# Mutating a nanobody against the ATP synthase epsilon chain

The target is the ATP synthase epsilon chain from the Patescibacteria group.

Target sequence: MSTFLLEIITPDRVVFSDSVSMVTLPTVAGEIGILAHHIPLFTKIVEGEVKVKKDDGSNFFLAVGSGFIEVTPKKTTILLSSAYKAEELNEAEILEAKKRAEEALRAKPVGEALIAAQNLFMRSTIALNVLNRQKKRGIKPLV

Starting nanobody: DVQLVESGGGLVQPGGSLRLSCAASESIFGVNYLAWYRQGPGEQRELVAVITESGFTFYADSVKGRFTISRDNAKNMVYLLMSNLRPEDTAVYYCNRIPGKPWGQGTQVTVSS

Here is the predicted structure of the unmutated complex.
Amino acid sequence: MSTFLLEIITPDRVVFSDSVSMVTLPTVAGEIGILAHHIPLFTKIVEGEVKVKKDDGSNFFLAVGSGFIEVTPKKTTILLSSAYKAEELNEAEILEAKKRAEEALRAKPVGEALIAAQNLFMRSTIALNVLNRQKKRGIKPLV
Amino acid sequence: DVQLVESGGGLVQPGGSLRLSCAASESIFGVNYLAWYRQGPGEQRELVAVITESGFTFYADSVKGRFTISRDNAKNMVYLLMSNLRPEDTAVYYCNRIPGKPWGQGTQVTVSS
């Protein structure tokens, strides 16, 4: 089982630094996976979910903003404009934000109000999915 | 801790250019990631440009093609060449390593319409 050093950083902090077996991330060309001994790579990351597979088989998930990945022989670095570990997410706040978005959408808003409600719903759903995958529990969205 | 001091900001007309400078208190040789950030009025600080030790660059979509980051390890300097400036580029610009701690005072760039 091959591992490589992965560093995930944001402008404000180191989010993760350890040896891992795989990292999966969203790019403009689609989702890609990085394994040990991957060829050198520098490319842009888009908003979405990053999945880190540790060598014990456990998974670690992040809700991420845009950034880049740099793969070198010595380490893989992911720099992100923002990122949240699942354990840093506040489930109550996420569920409240999703509930507010659902209520706003039921009012059949138009224009900027519609766009704002759709964005809040999408971001809350991404964050909740990250939290649920980390916990490995099924949390069904409220409809 | 590496202290970074920003300079070169000012008032400029739309379409103009500025070159920002960032002087480090210690050698930046071996520092993997150096970056420029900006914070507009009432906005959160955002990443503008990054230069890696390997020489790769990354730019926010809003500035790509107009801004150029560079580093001079011998002089312990980081630069941001800003071209074709727009009023939306008005902000306090900060230079830092990543992660960015501590933050300097920044340098104000104002693009007047």

All structures and binding effects here are computed predictions, with no experimental measurement behind them.

## Thr52Ala+Thr57Val+Gly100Leu

The predicted effect of Thr52Ala+Thr57Val+Gly100Leu on binding, judged against the starting parent, is a reduction. Positions 52 and 57 in CDR2 only graze the target before and after. Leu100 in CDR3 keeps the backbone hydrogen bond to target Pro11 and adds packing there, but the nanobody shifts and its Tyr37 loses that proline. The shift may cost more than it gains.

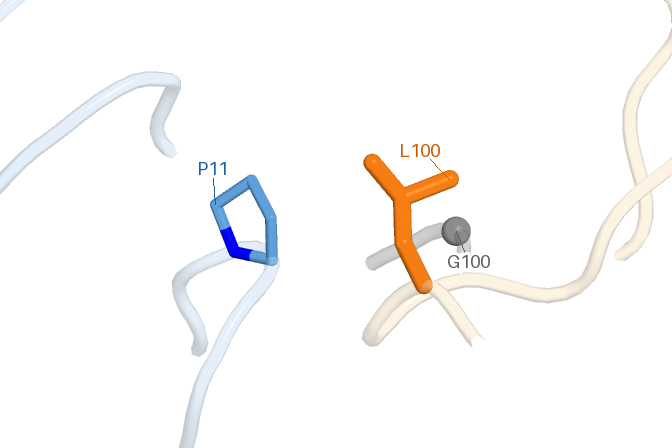
Gly100Leu beside target Pro11, with the parent overlaid on the new pose (old side chain gray, new orange, target blue). The close-ups each come from a single predicted structure, whose polar contacts are dashed; some don't hold up in repeat predictions, and the text doesn't count them.

## Phe56Gly

Phe56Gly is probably a worse binder, according to the model. The CDR2 ring rests against target Phe42, which glycine hardly reaches, so lost aromatic packing is the likely cause.

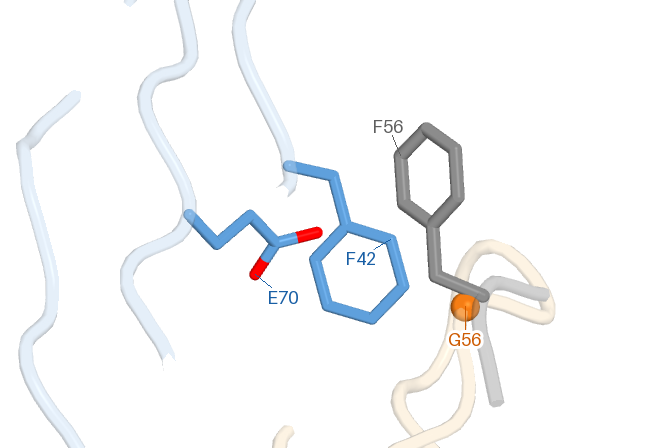
Phe56Gly with target Phe42 and Glu70.

## Asn32Arg+Glu53Gln+Phe58Trp

Asn32Arg+Glu53Gln+Phe58Trp probably improves predicted binding, and becomes the parent. In CDR1, Asn32 has no stable contact, whereas arginine forms a salt bridge with target Glu70 and a hydrogen bond to target Thr77, despite lying against the target's positive Lys75. In CDR2, Trp58 gives up packing on target Lys44, stays on target Gly67 and Phe68, and adds a hydrogen bond to that glycine's backbone, which a phenyl ring cannot offer. Position 53 remains unengaged. Either Arg32 or Trp58 could explain the gain.

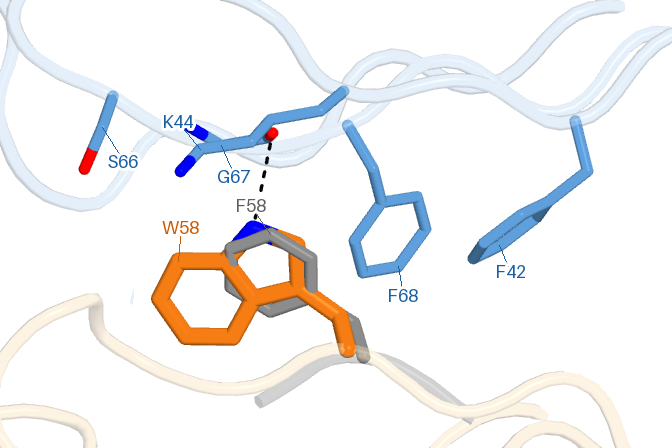
Phe58Trp with target Lys44, Gly67 and Phe68.

## Ser54Arg

The computed effect of Ser54Arg on binding is an improvement, and the mutation is carried forward. The CDR2 serine only brushes target Glu70, while the longer, positive arginine forms a salt bridge with it. That carboxylate apparently welcomes a second cation.

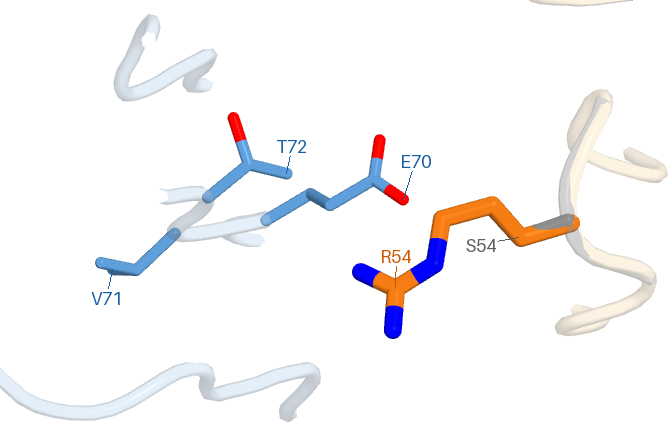
Ser54Arg with target Glu70, Val71 and Thr72.

## Phe56Tyr

Phe56Tyr is modelled as a probably neutral change, so the parent keeps phenylalanine. Both rings lie against target Phe42, and the hydroxyl seems to add nothing.

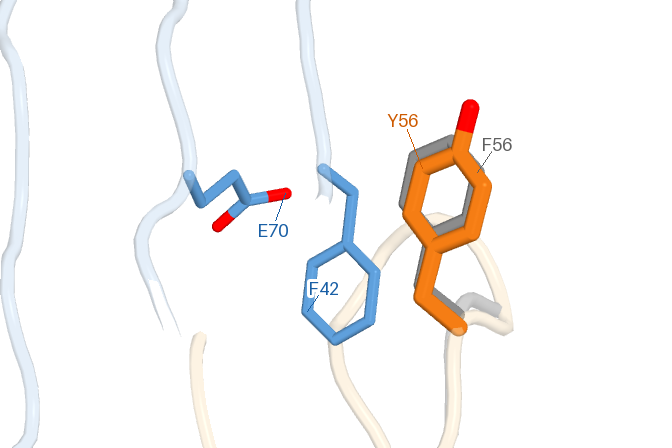
Phe56Tyr with target Phe42 and Glu70.

## Tyr33His+Phe56Met+Trp58Ser

Tyr33His+Phe56Met+Trp58Ser is predicted to impair binding severely. The mutant cannot be placed reliably, so its contacts are unknown. In the parent, Tyr33 in CDR1 covers target Ile9, Phe68 and Thr77 and hydrogen-bonds to target Glu70. Replacing it along with two CDR2 aromatics plausibly removes too much packing surface.

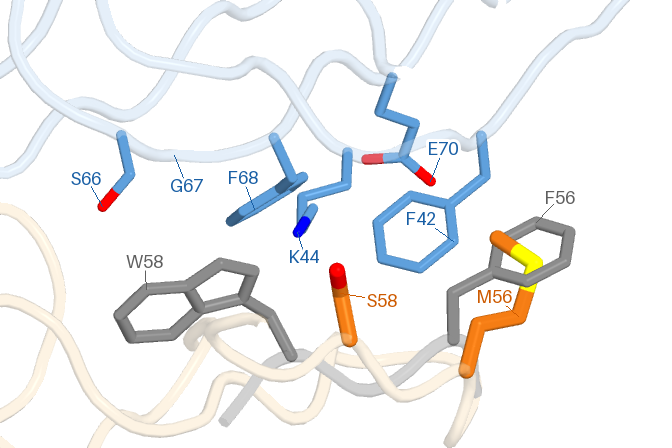
Trp58Ser and Phe56Met with target Phe42, Gly67 and Phe68.

## Arg32Gly+Val50Thr+Pro99Asp

The expected effect of Arg32Gly+Val50Thr+Pro99Asp on binding is a large reduction, with no trustworthy complex to inspect. Glycine cannot bridge to target Glu70, and threonine adds polarity where Val50 in CDR2 meets target Phe68. Aspartate puts a negative charge where Pro99 in CDR3 lies against target Asp12 and Arg13. Any of these could hurt.

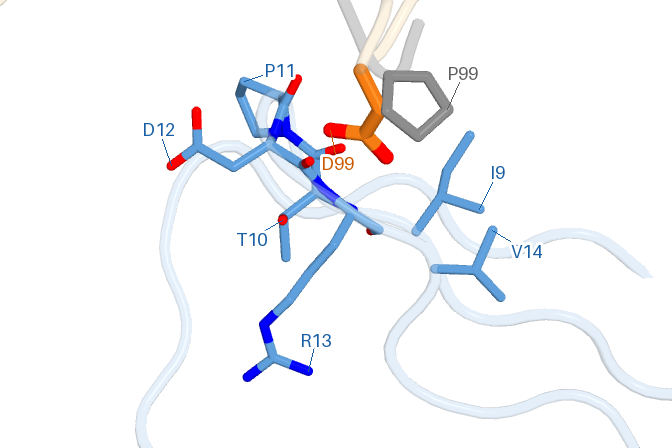
Pro99Asp overlaid on the parent's pose, near target Asp12 and Arg13.

## Trp58His+Pro99Gln+Gly100Leu

Trp58His+Pro99Gln+Gly100Leu comes out of the prediction as probably a much worse binder, and its placement is uncertain. Histidine offers less surface to target Gly67 and Phe68. Losing both the rigid proline and the flexible glycine may also reshape CDR3 where it follows the target loop from Pro11 to Arg13.

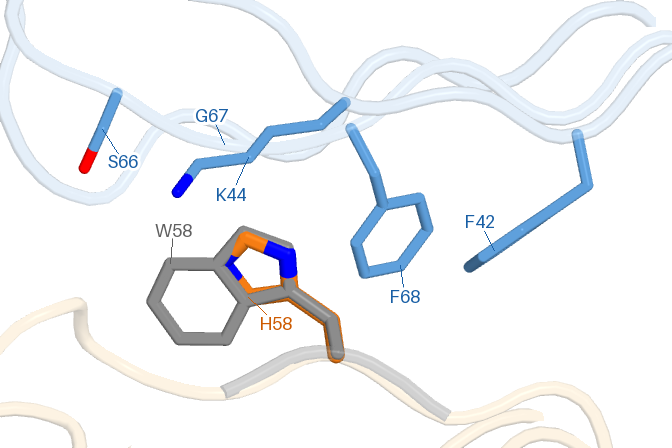
Trp58His overlaid on the parent's pose, near target Gly67 and Phe68.

## Tyr33Thr

Tyr33Thr probably impairs binding greatly, with no convincing binding mode predicted. This single mutation isolates the tyrosine's importance. Threonine retains a hydroxyl but is presumably too short to cover target Ile9 and Phe68 while reaching target Glu70.

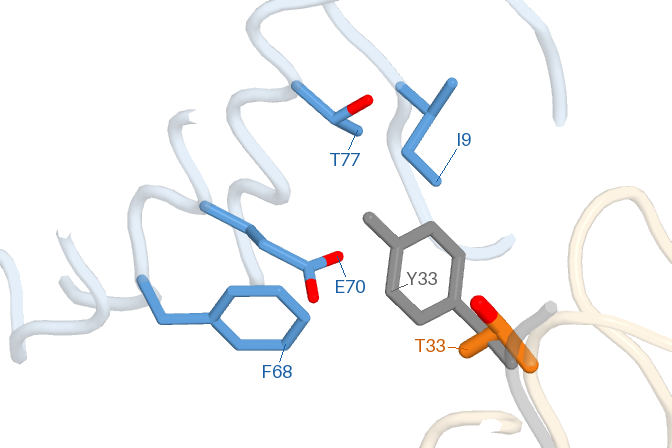
Tyr33Thr overlaid on the parent's pose, near target Ile9, Phe68, Glu70 and Thr77.

## Phe29Ser+Arg32Lys+Trp58Tyr

The modelled effect of Phe29Ser+Arg32Lys+Trp58Tyr on binding is a large reduction. Lys32 loses arginine's bonds to target Glu70 and Thr77 yet stays near the like charge of target Lys75. Tyr58 preserves tryptophan's contacts and adds a hydrogen bond to target Ser66. Suspicion therefore falls on lysine, although position 29 in CDR1, which has no stable contact, could act indirectly.

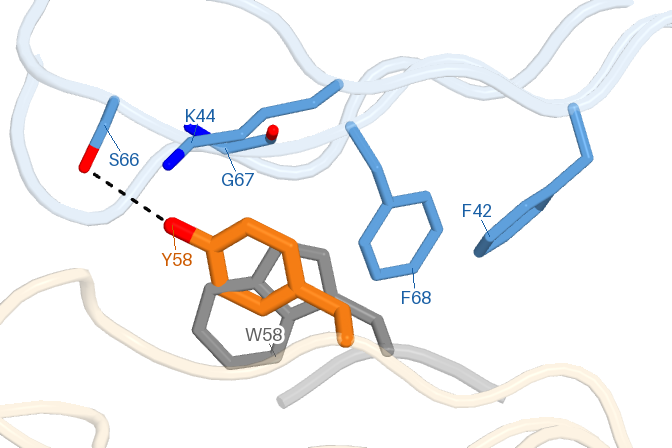
Trp58Tyr with target Lys44, Ser66, Gly67 and Phe68.

## Val50Phe+Thr57Ile+Gly100Ser

Val50Phe+Thr57Ile+Gly100Ser is predicted to be a far worse binder and yields no dependable complex. Phenylalanine may be too bulky for valine's place against target Phe68, and serine may disturb the backbone bond to target Pro11. Thr57 only skims target Phe42, but its replacement could contribute too.

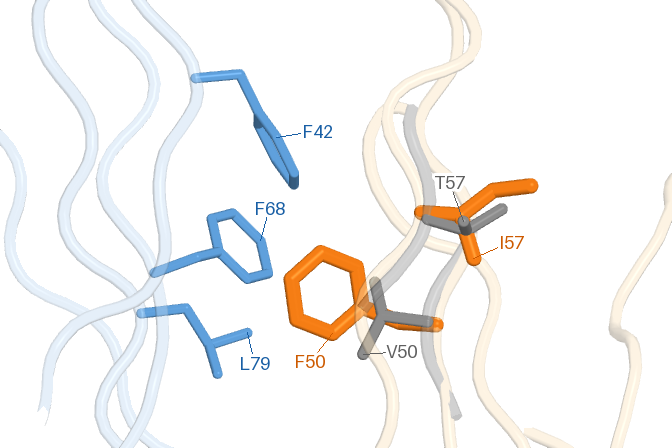
Val50Phe and Thr57Ile overlaid on the parent's pose, near target Phe42, Phe68 and Leu79.

## Tyr33Gln+Arg54Lys+Phe56Val

Tyr33Gln+Arg54Lys+Phe56Val is expected to weaken binding sharply, and its contacts cannot be established. It removes the rings that meet target Phe68 and Phe42, and lysine may not reproduce the salt bridge to target Glu70. Given Tyr33Thr, losing the tyrosine could be enough.

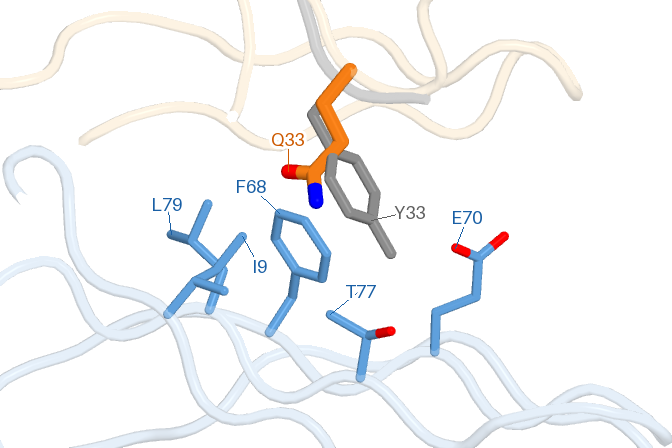
Tyr33Gln overlaid on the parent's pose, near target Ile9, Phe68 and Glu70.

## Phe56Tyr+Trp58Tyr+Ile98Val

The predicted effect of Phe56Tyr+Trp58Tyr+Ile98Val on binding is neutral, and the parent stays. Tyr56 still meets target Phe42, and Tyr58 keeps the hydrogen bond to the backbone of target Gly67. In CDR3, Val98 retains isoleucine's contacts with target Ile9 and Leu79. Tyrosine thus looks acceptable at 58, which suggests that Phe29Ser+Arg32Lys+Trp58Tyr suffers from its other mutations.

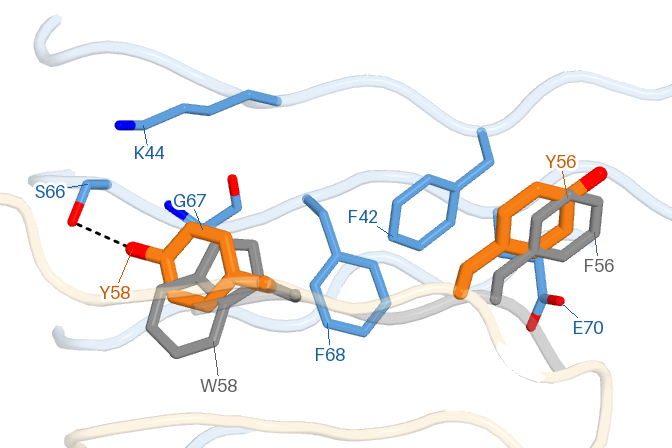
Trp58Tyr and Phe56Tyr with target Phe42, Ser66, Gly67 and Phe68.

## Arg32Tyr+Tyr33Arg+Phe56Tyr

Arg32Tyr+Tyr33Arg+Phe56Tyr is probably a much worse binder in the model, which finds no reliable arrangement. Phe56Tyr is neutral alone, implicating the CDR1 swap. It likely sends a charge toward the hydrophobic target Ile9 and Phe68, while sacrificing the salt bridge from position 32.

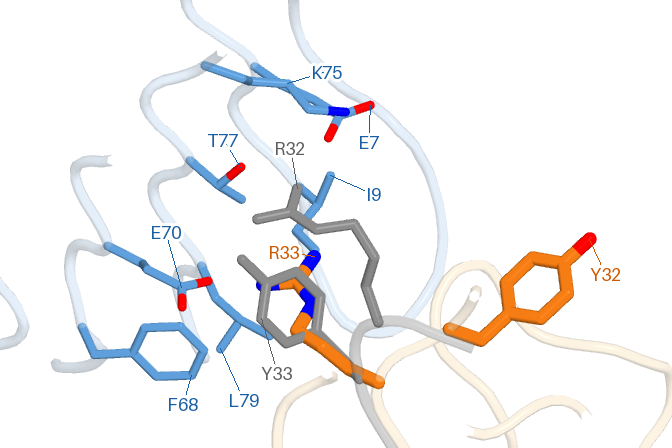
Tyr33Arg and Arg32Tyr overlaid on the parent's pose, near target Ile9, Phe68 and Glu70.

## Arg32Tyr+Tyr33Leu+Phe56Leu

Arg32Tyr+Tyr33Leu+Phe56Leu probably reduces computed binding by a wide margin. Tyr32 offers target Glu70 a hydrogen bond in place of a salt bridge. Leu33 loses its bond to that glutamate and scarcely reaches target Ile9 and Phe68, and the binder's Ile98 also loses target Ile9. Leu56 still contacts target Phe42, so CDR1 is the likelier problem.

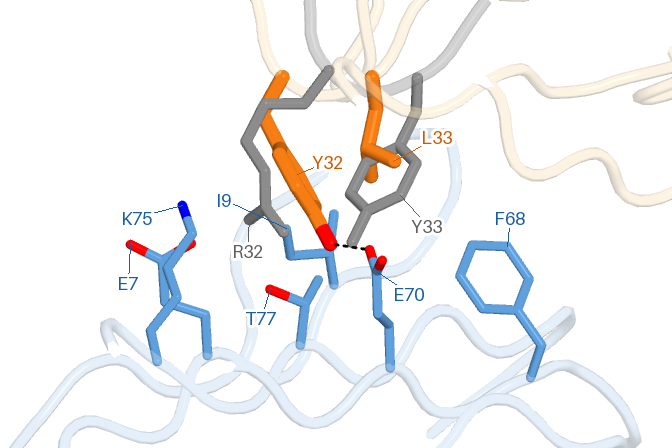
Arg32Tyr and Tyr33Leu with target Ile9, Phe68, Glu70 and Thr77.

## Phe29Ala+Ile98Val+Lys101Gly

The predicted effect of Phe29Ala+Ile98Val+Lys101Gly on binding is an improvement, and all three mutations are kept. Val98 holds target Ile9 and Leu79, while the binder's Val50 gains target Leu79 and its Pro99 gains target Ile9. The neutral mutant containing Ile98Val shows those gains too, so contacts do not explain the result. Positions 29 and 101 have no stable target contact before or after, but might influence loop shape.

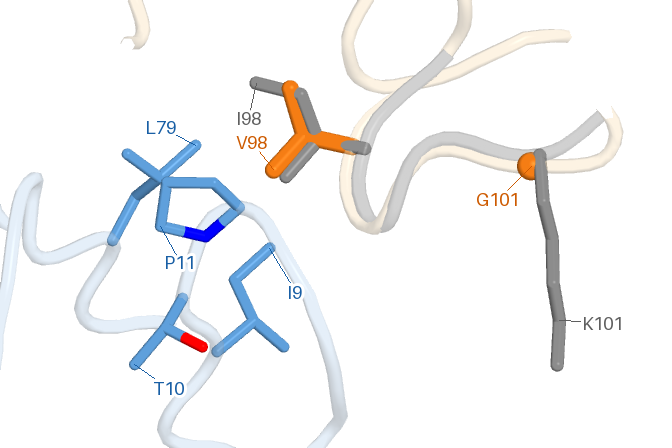
Ile98Val and Lys101Gly with target Ile9, Pro11 and Leu79.

## Val50Met+Val98Ala+Pro99Val

Val50Met+Val98Ala+Pro99Val is modelled as probably a far worse binder, with no credible placement. The parent's three residues together cover target Ile9, Phe68 and Leu79. Methionine may crowd that patch, alanine may leave a gap, and losing proline may loosen CDR3.

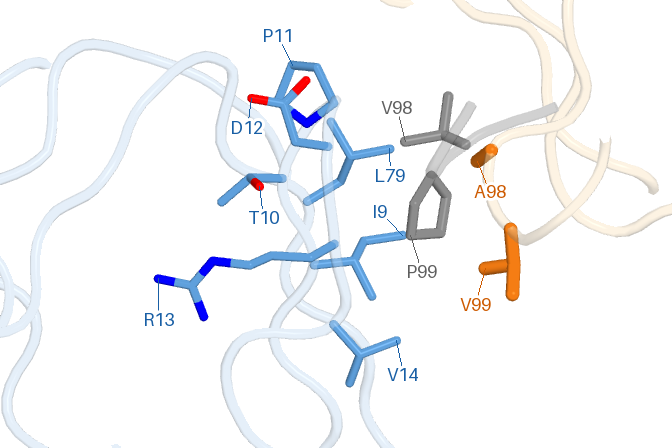
Pro99Val and Val98Ala overlaid on the parent's pose, near target Ile9, Asp12, Arg13 and Leu79.

## What the predictions favor

The best design is Phe29Ala+Asn32Arg+Glu53Gln+Ser54Arg+Phe58Trp+Ile98Val+Lys101Gly. It has a confidently modelled interface and is predicted to bind far better than the starting nanobody.

Final sequence: DVQLVESGGGLVQPGGSLRLSCAASESIAGVRYLAWYRQGPGEQRELVAVITQRGFTWYADSVKGRFTISRDNAKNMVYLLMSNLRPEDTAVYYCNRVPGGPWGQGTQVTVSS

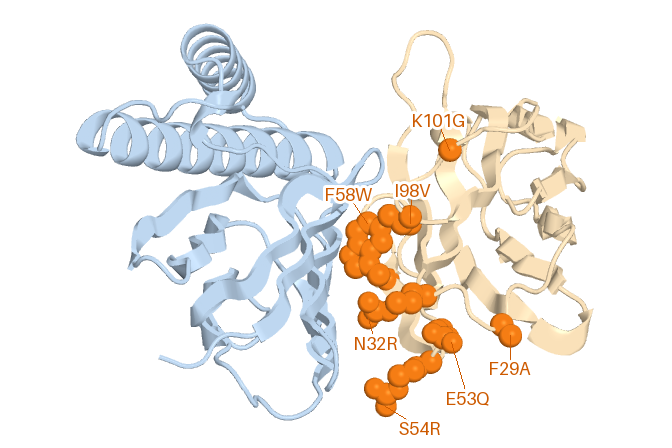
The final complex, with the target pale blue, the binder pale orange and side chains that differ from the start as orange spheres.

The predictions favor covering the hydrophobic face of the target's strands at Ile9, Phe68 and Leu79. The binder does this with Tyr33, supported by compact aliphatic residues at 50 and 98. Position 56 suits phenylalanine or tyrosine against target Phe42. Position 58 suits tryptophan, or apparently tyrosine, both of which can hydrogen-bond to the backbone of target Gly67. Arginines at 32 and 54 pair with target Glu70, while the binder's Pro99 and Gly100 fit the target's Pro11 loop.

The clearest things to avoid are shrinking Tyr33 and stripping the side chain from 56. Replacing Arg32 (even with lysine), Val50, Pro99 or Gly100 also looks unfavorable, as does serine or histidine at 58, although that evidence comes only from combined mutations.